# Mutating a nanobody against a Halothiobacillus thioredoxin family protein

The target is a thioredoxin family protein from Halothiobacillus sp.

Target sequence: MGNGFYPDEWANVELKHLMQGSTLKQQTMDELKAAHPALFVLFGGIHCGVCQVIKPKLETLLSKNFPDIAFVYFDCEQHPDICGQSRVFSLPTIRFFLEGQLSLEKSRVFSLKELAQDIDRLYRLWHQ

Starting nanobody, numbered sequentially along the chain: QVQLVESGGGLVRPGGSLRLSCAASGSEFERYVLGWYRQAPGKQRELVARISPNGYIRYADSVKGRFTISRDNAKNAVYLQMNSLKPEDTAVYYCNAFKLSDLDEQYWGQGTQVTVSS

Folding the sequences together gives this model.
């Protein structure tokens, strides 16, 4: 459960290590993209009710059907600079990256069934 | 818009080598996944090799160790070095390009024939 849903403590160490300006949070995202050829990011918040409902559903969907996709959750209250630098303007926001390129993005309201279908199509075109 | 033109195909004896080239026109070449596919008579087109913008390479199992894909972003070109060729490598070879941010827009060359025969 924890290995793909939060960055390890190295991500917190990396944030501390790189806390020298406005580029710090983008370098953390760049590092995640470099470490994970398939990366799914959920931006949410503790006060976002939809976020709290979909987070465990996404965790289950990805771990069961796409175990090689890394899942990272950012709470935008705890990481306002990451969400700001990532230009996240609404919650929930999901972004799926293949080799650092944004391949899928959805915000606010979306079907998890359609999302799973989109991920499956994108992942198989890439992984095939 | 991207246009792709393959070259370097031909007739070669088993055990021989060929080098395929694909020249691309258009912008943003460095953002494309570039690949080689092949289609033998009566078979479906299959992946041979693919190279991503970040250098992630995938080979079909049947060509691993014999074929090498490479890219040259300065020349807008992708290459396939084919060594230890076998009769089952006989096919039309196609160059392909797509962006991971736009998988629905794929570009294909017209193909180049490779024939491996005694």
């Amino acid at each position: 459960m924890g290995n793909g849903f939060y960055p390890d403590e190295w991500a917190n160490v990396e944030l501390k290590h790189l806390m020298q300006g406005s580029t710090l949070k983008q370098q953390t995202m760049d590092e995640l993209k470099a470490a994970h050829p398939a990366l799914f990011v959920l931006f949410g918040g503790i006060h976002c009710g939809v976020c709290q409902v979909i987070k465990p559903k996404l965790e289950t969907l990805l771990s069961k059907n796409f175990p090689d996709i890394a899942f990272v959750y950012f709470d935008c209250e705890q990481h306002p600079d990451i969400c700001g630098q990532s230009r996240v303007f609404s919650l929930p926001t999901i972004r799926f990256f293949l080799e650092g390129q944004l391949s899928l993005e959805k915000s606010r309201v979306f079907s998890l069934k359609e999302l799973a279908q989109d991920i499956d199509r994108l992942y198989r075109l890439w992984h095939q | 818009q991207v246009q792709l033109v393959e070259s370097g195909g031909g007739l070669v004896r088993p055990g021989g080598s060929l080098r395929l080239s694909c020249a691309a026109s258009g912008s943003e070449f460095e953002r494309y996944v570039l690949g080689w596919y092949r289609q033998a008579p009566g078979k479906q087109r299959e992946l041979v090799a693919r190279i991503s913008p970040n250098g992630y390479i995938r080979y079909a199992d049947s060509v691993k160790g014999r074929f090498t894909i490479s890219r040259d972003n300065a020349k807008n070109a992708v290459y396939l070095q084919m060594n230890s060729l076998k009769p089952e490598d006989t096919a039309v070879y196609y160059c392909n390009a797509f962006k991971l941010s736009d998988l629905d827009e794929q570009y294909w060359g017209q193909g180049t024939q490779v024939t491996v025969s005694s």

All structures and effects on binding here are computed, not measured, and may be mistaken.

## Step 1: N54Y

N54Y, in the nanobody's CDR2, is predicted to diminish binding sharply. N54 hydrogen-bonds to the backbone of target E99, whereas the tyrosine variant cannot be placed reliably on the target. The ring may be hard to accommodate in this design, though there are no new contacts to confirm that. The starting sequence remains the working design.

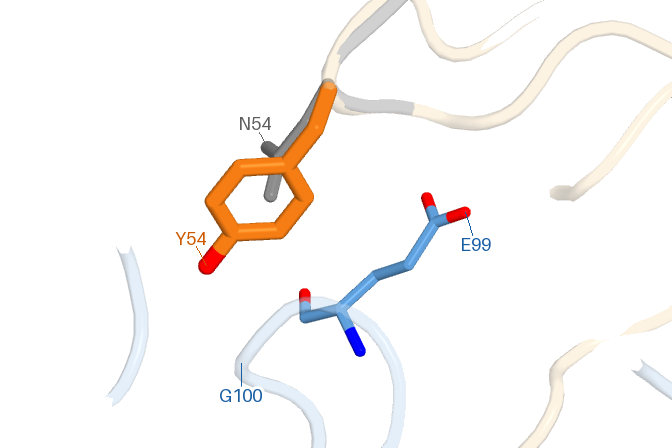
N54Y is overlaid on the earlier pose, with the old side chain gray, the new one orange, and target E99 and G100 blue. Each close-up shows one of several predicted models, with close polar atoms joined by dashes; only those that persist from model to model count as bonds in the text.

## Step 2: S101F

The CDR3 mutation S101F comes out far behind in the prediction and is dropped. Binder S101 uses its backbone to hydrogen-bond to target Q101, and with phenylalanine no dependable complex emerges. Phenylalanine has the same backbone groups, so its rigid, hydrophobic ring may instead disturb how the loop sits.

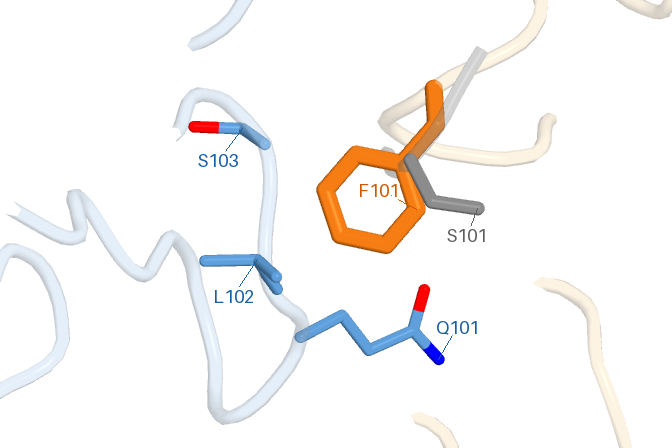
S101F is shown beside target Q101, L102 and S103.

## Step 3: R50I

R50I, in CDR2, greatly diminishes predicted binding and is set aside. Binder R50 donates a hydrogen bond to the backbone of target W126. Isoleucine is shorter and has no side-chain donor, which may be why the variant finds no convincing position on the target.

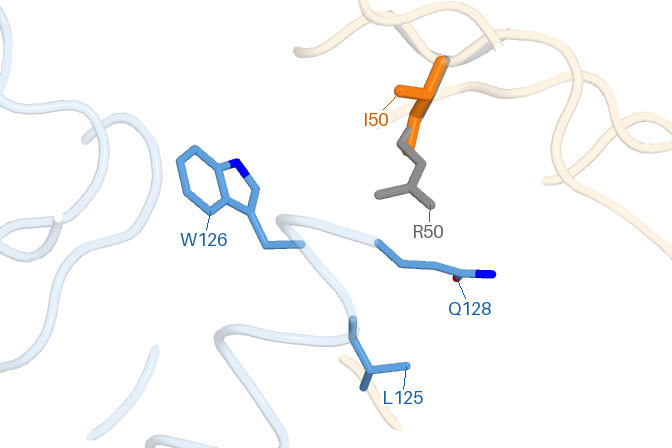
R50I is overlaid on the earlier pose near target L125, W126 and Q128.

## Step 4: N54R

N54R is predicted to boost binding greatly and enters the working design. Arginine keeps the hydrogen bond that asparagine makes to the backbone of target E99 and also reaches the backbone of target K33, in a helix. It rests against E99 too, and bonds to it through its own backbone. Elsewhere, binder R50 gains a hydrogen bond to the backbone of target Q128, and binder R58 settles against that residue.

Arginine carries several hydrogen-bond donors at the end of a long, flexible chain. That reach plausibly helps by linking the target's E99 loop to the neighbouring helix.

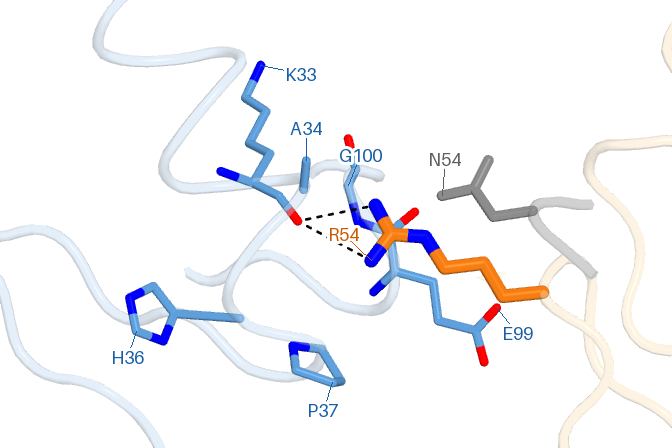
N54R is shown with target K33, A34, H36, P37, E99 and G100.

## Step 5: R50I/S52H

The CDR2 pair R50I/S52H falls far behind the working design in the prediction, and neither mutation is kept. Beforehand, binder R50 bonds to the backbone of target Q128 and binder S52 to target E99; afterwards, the placement of the nanobody is uncertain. Since R50I is already damaging alone in step 3, this says little about histidine.

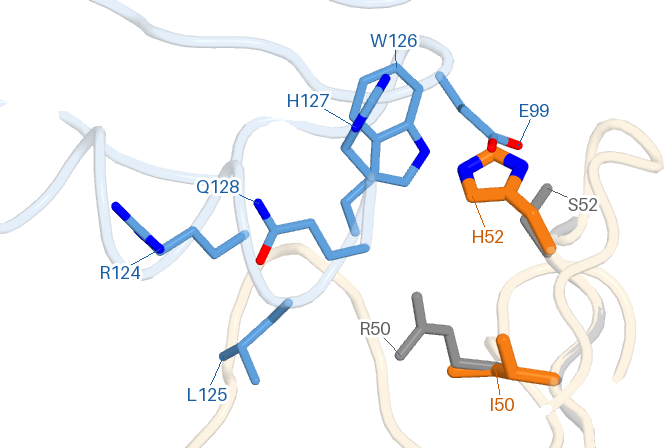
R50I/S52H is overlaid on the earlier pose near target E99 and R124 through Q128.

## Step 6: L103I

L103I, in CDR3, comes out ahead in the prediction and is carried forward. Leucine lies against L122 and L125 on a target helix, and isoleucine keeps those contacts while adding target R121. The two side chains are equal in size, but isoleucine branches closer to the backbone, a shape that seems to fit this helix better.

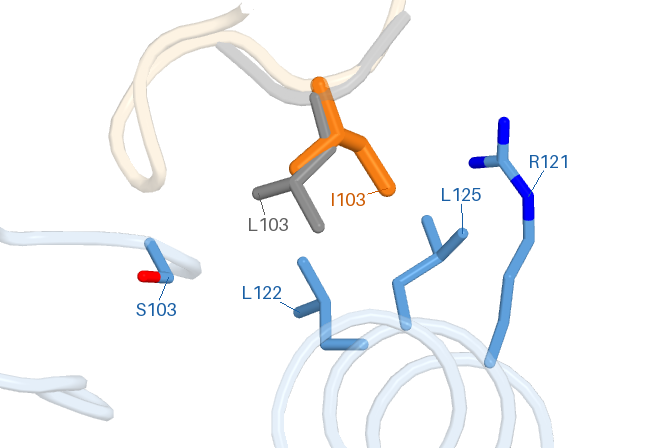
L103I is shown with target S103, R121, L122 and L125.

## Step 7: R50H/R58V

R50H/R58V is predicted to diminish binding severely, so both CDR2 arginines stay. In the working design, R50 now bonds to the backbone of target L125, while R58 bonds to the backbones of target H127 and Q128 and leans on Q128. The variant yields no trustworthy arrangement. Its shorter side chains probably cannot reach the end of the target chain, but the loss cannot be assigned to either mutation alone.

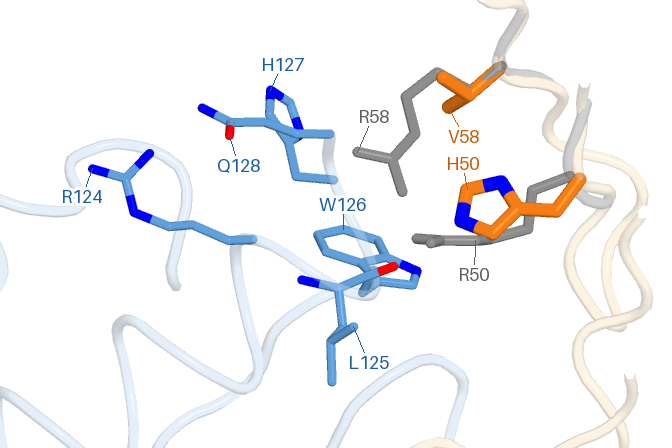
R50H/R58V is overlaid on the earlier pose near target R124 through Q128.

## Step 8: S52Y

With S52Y, the design comes out far behind in the prediction, and serine is retained. The small hydroxyl side chain of binder S52 hydrogen-bonds to target E99, while the variant has no well-defined fit. Tyrosine also carries a hydroxyl, but at the far end of a ring, probably too far out for the same bond.

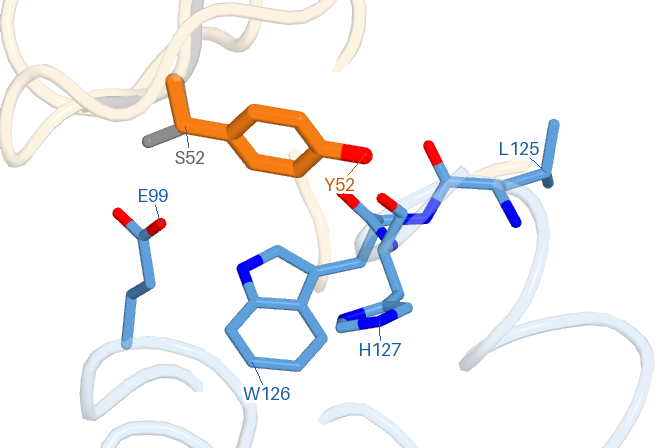
S52Y is overlaid on the earlier pose near target E99, L125, W126 and H127.

## Step 9: L100F

L100F, in CDR3, boosts predicted binding and joins the working design. Both residues nestle against target L98, E99, Q101 and W126, and both bond through their backbone to target Q101 and S103. The unchanged partners do not explain the gain. One possibility is that the broad aromatic ring fills the space beside target L98 and W126 more completely.

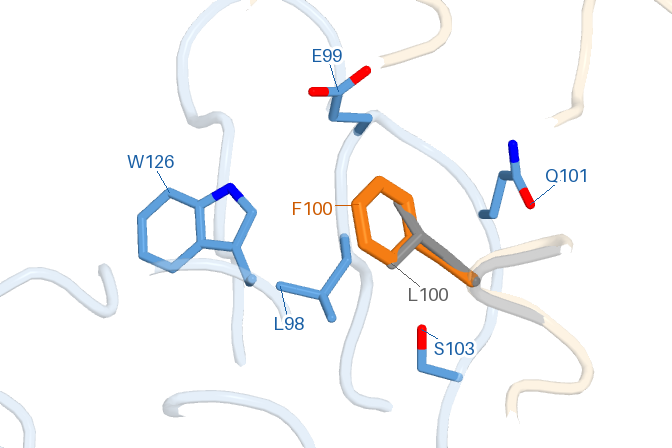
L100F is shown among target L98, E99, Q101, S103 and W126.

## Step 10: K99T

K99T leaves predicted binding about level and is not adopted at this step. Lysine and threonine alike only graze target Q101, so this CDR3 side chain appears to contribute little directly. Nearby, binder S101 trades its backbone bond to target Q101 for a hydrogen bond to the backbone of target L102, changes that may offset each other.

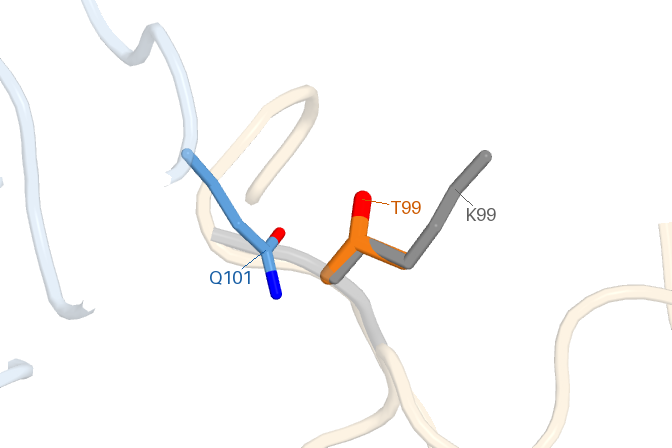
K99T is shown beside target Q101.

## Step 11: F100I

F100I is predicted to diminish binding greatly, and phenylalanine stays. Binder F100 sits against target L98, E99, Q101 and W126, but the isoleucine variant cannot be positioned with any certainty. Leucine is tolerated here, so losing the ring is unlikely to be the whole cause. Branching next to the backbone may spoil the fit or disturb the backbone bonds to target Q101 and S103.

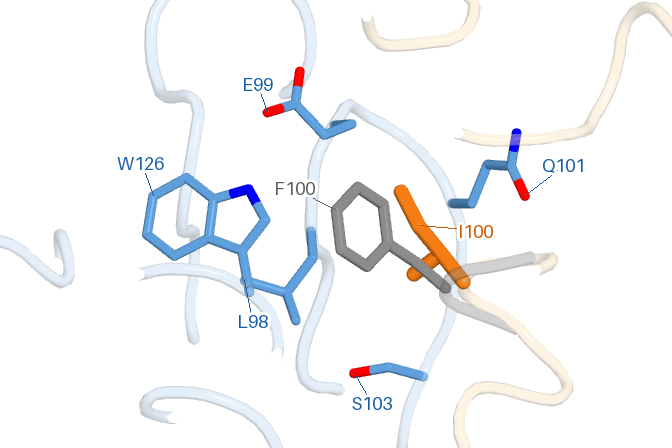
F100I is shown among target L98, E99, Q101, S103 and W126.

## Step 12: R54Q

R54Q comes out behind in the prediction, so the working design keeps arginine. Glutamine touches target E99 and G100 but makes none of arginine's hydrogen bonds to target K33 and E99, perhaps because it lacks the reach.

The effects spread to CDR3, where binder F100 and S101 lose their backbone bonds to target S103 and Q101, respectively. New contacts apparently fail to compensate: a salt bridge from binder R50 to target E99, a bond from binder R58 to the backbone of target W126, and contact between binder F100 and target L125.

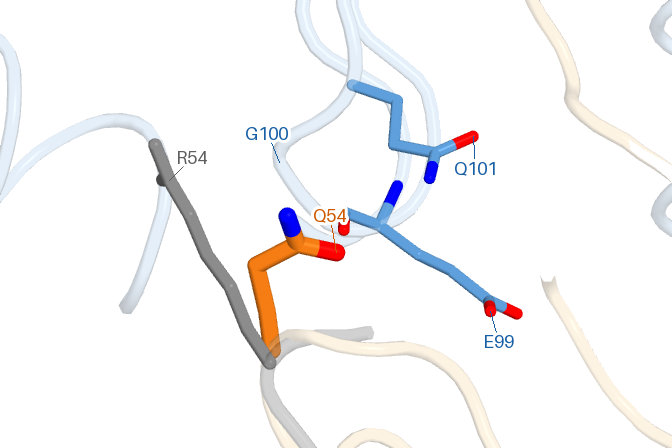
R54Q is shown near target E99, G100 and Q101, with the earlier binder overlaid on the new pose.

## Step 13: Y56R/K99T

Y56R/K99T is predicted to boost binding, and both mutations are carried forward. In CDR2, Y56 rests on target E99, whereas R56 lies against target W126 and hydrogen-bonds to its backbone. Binder T99, like lysine, only brushes target Q101, and binder S101 gains a bond to the backbone of target L102.

K99T alone makes little difference to the same working design in step 10. Y56R is therefore the likelier source of the gain, although the two may cooperate.

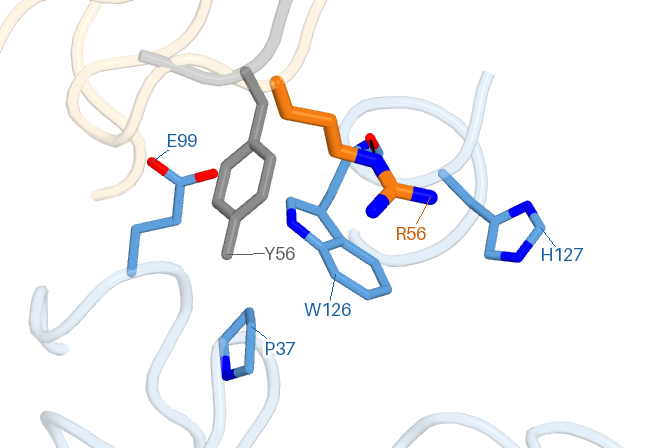
Y56R is shown with target P37, E99, W126 and H127.

## Step 14: S101R

S101R comes out roughly even in the prediction, and serine stays. Binder S101 hydrogen-bonds to target Q101 and the backbone of L102, while arginine merely skims both, and binder R31 no longer rests against target Q101. The contacts do not explain why these losses cost so little. The result does suggest that size alone is not the trouble with phenylalanine in step 2.

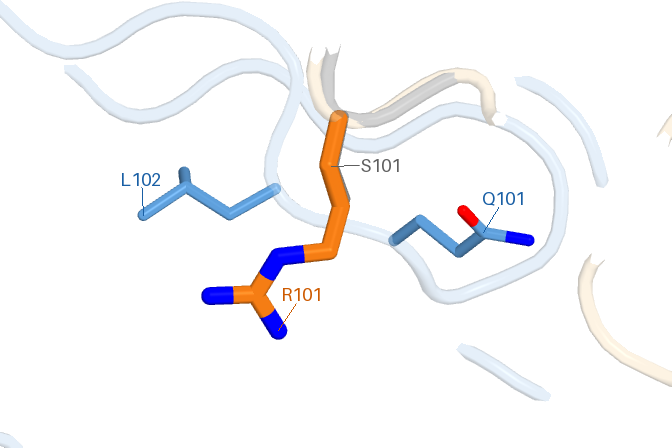
S101R is shown beside target Q101 and L102.

## Step 15: R54Y

R54Y leaves predicted binding essentially unchanged and is not taken up. Binder R54 now bonds to the backbones of target K33, A34 and E99. Tyrosine bonds to those of target K33 and G100, lies against A34, P37 and E99, and keeps the bond from its own backbone to E99. Broader ring contact may make up for the altered hydrogen bonds.

Tyrosine at this position fares very poorly in step 1, so its effect appears to depend on the rest of the binder. A mutation rejected in one design can be tolerated in another.

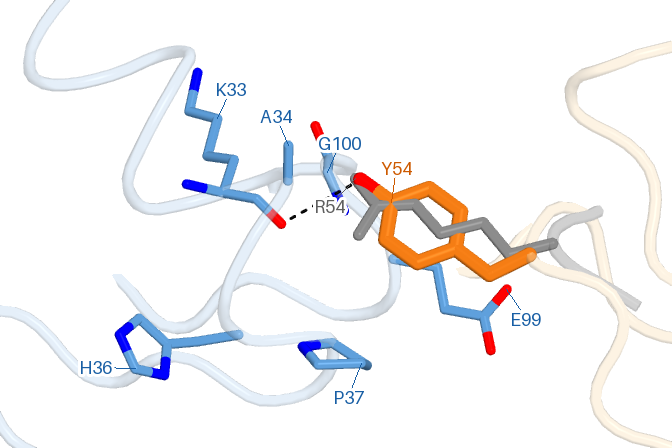
R54Y is shown with target K33, A34, H36, P37, E99 and G100.

## The resulting design: N54R/Y56R/K99T/L100F/L103I

The best design overall is the working design from step 13, which comes out far ahead of the starting nanobody in the prediction and has a confidently modelled interface.

Final sequence: QVQLVESGGGLVRPGGSLRLSCAASGSEFERYVLGWYRQAPGKQRELVARISPRGRIRYADSVKGRFTISRDNAKNAVYLQMNSLKPEDTAVYYCNAFTFSDIDEQYWGQGTQVTVSS

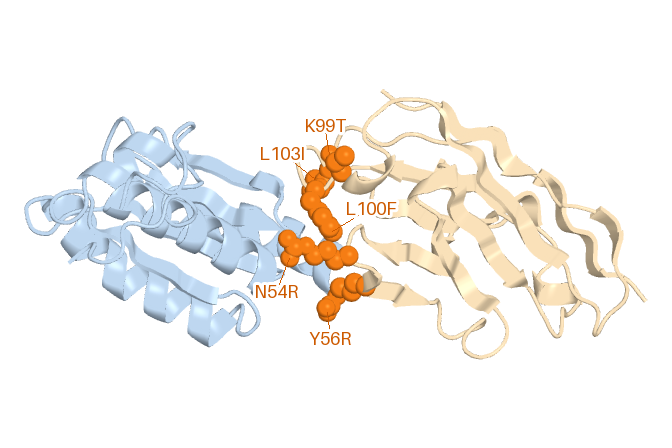
The whole final complex shows the target in pale blue and the binder in pale orange, with side chains that differ from the start as orange spheres.

## What this target wants from a binder

In CDR2, the predictions favor long hydrogen-bond donors that reach the target's backbone. Binder R50, R56 and R58 engage target L125, W126 and Q128, while binder R54 spans target K33, A34 and E99. Tyrosine is a comparable option at 54 in the final design. A small serine at binder position 52 suits target E99.

In CDR3, they favor hydrophobic side chains of particular shapes: phenylalanine at 100 against target L98 and W126, and isoleucine at 103 against target R121, L122 and L125. Binder F98 on target L125, the salt bridge from binder D104 to target R121, and CDR1 residue R31 on target Q101 also contribute contacts, though no mutation tests them. Binder position 99 accepts lysine or threonine, and 101 accepts serine or arginine.

The predictions argue against shortening binder R50, alone or together with R58, and against tyrosine at 52, glutamine at 54, isoleucine at 100 and phenylalanine at 101.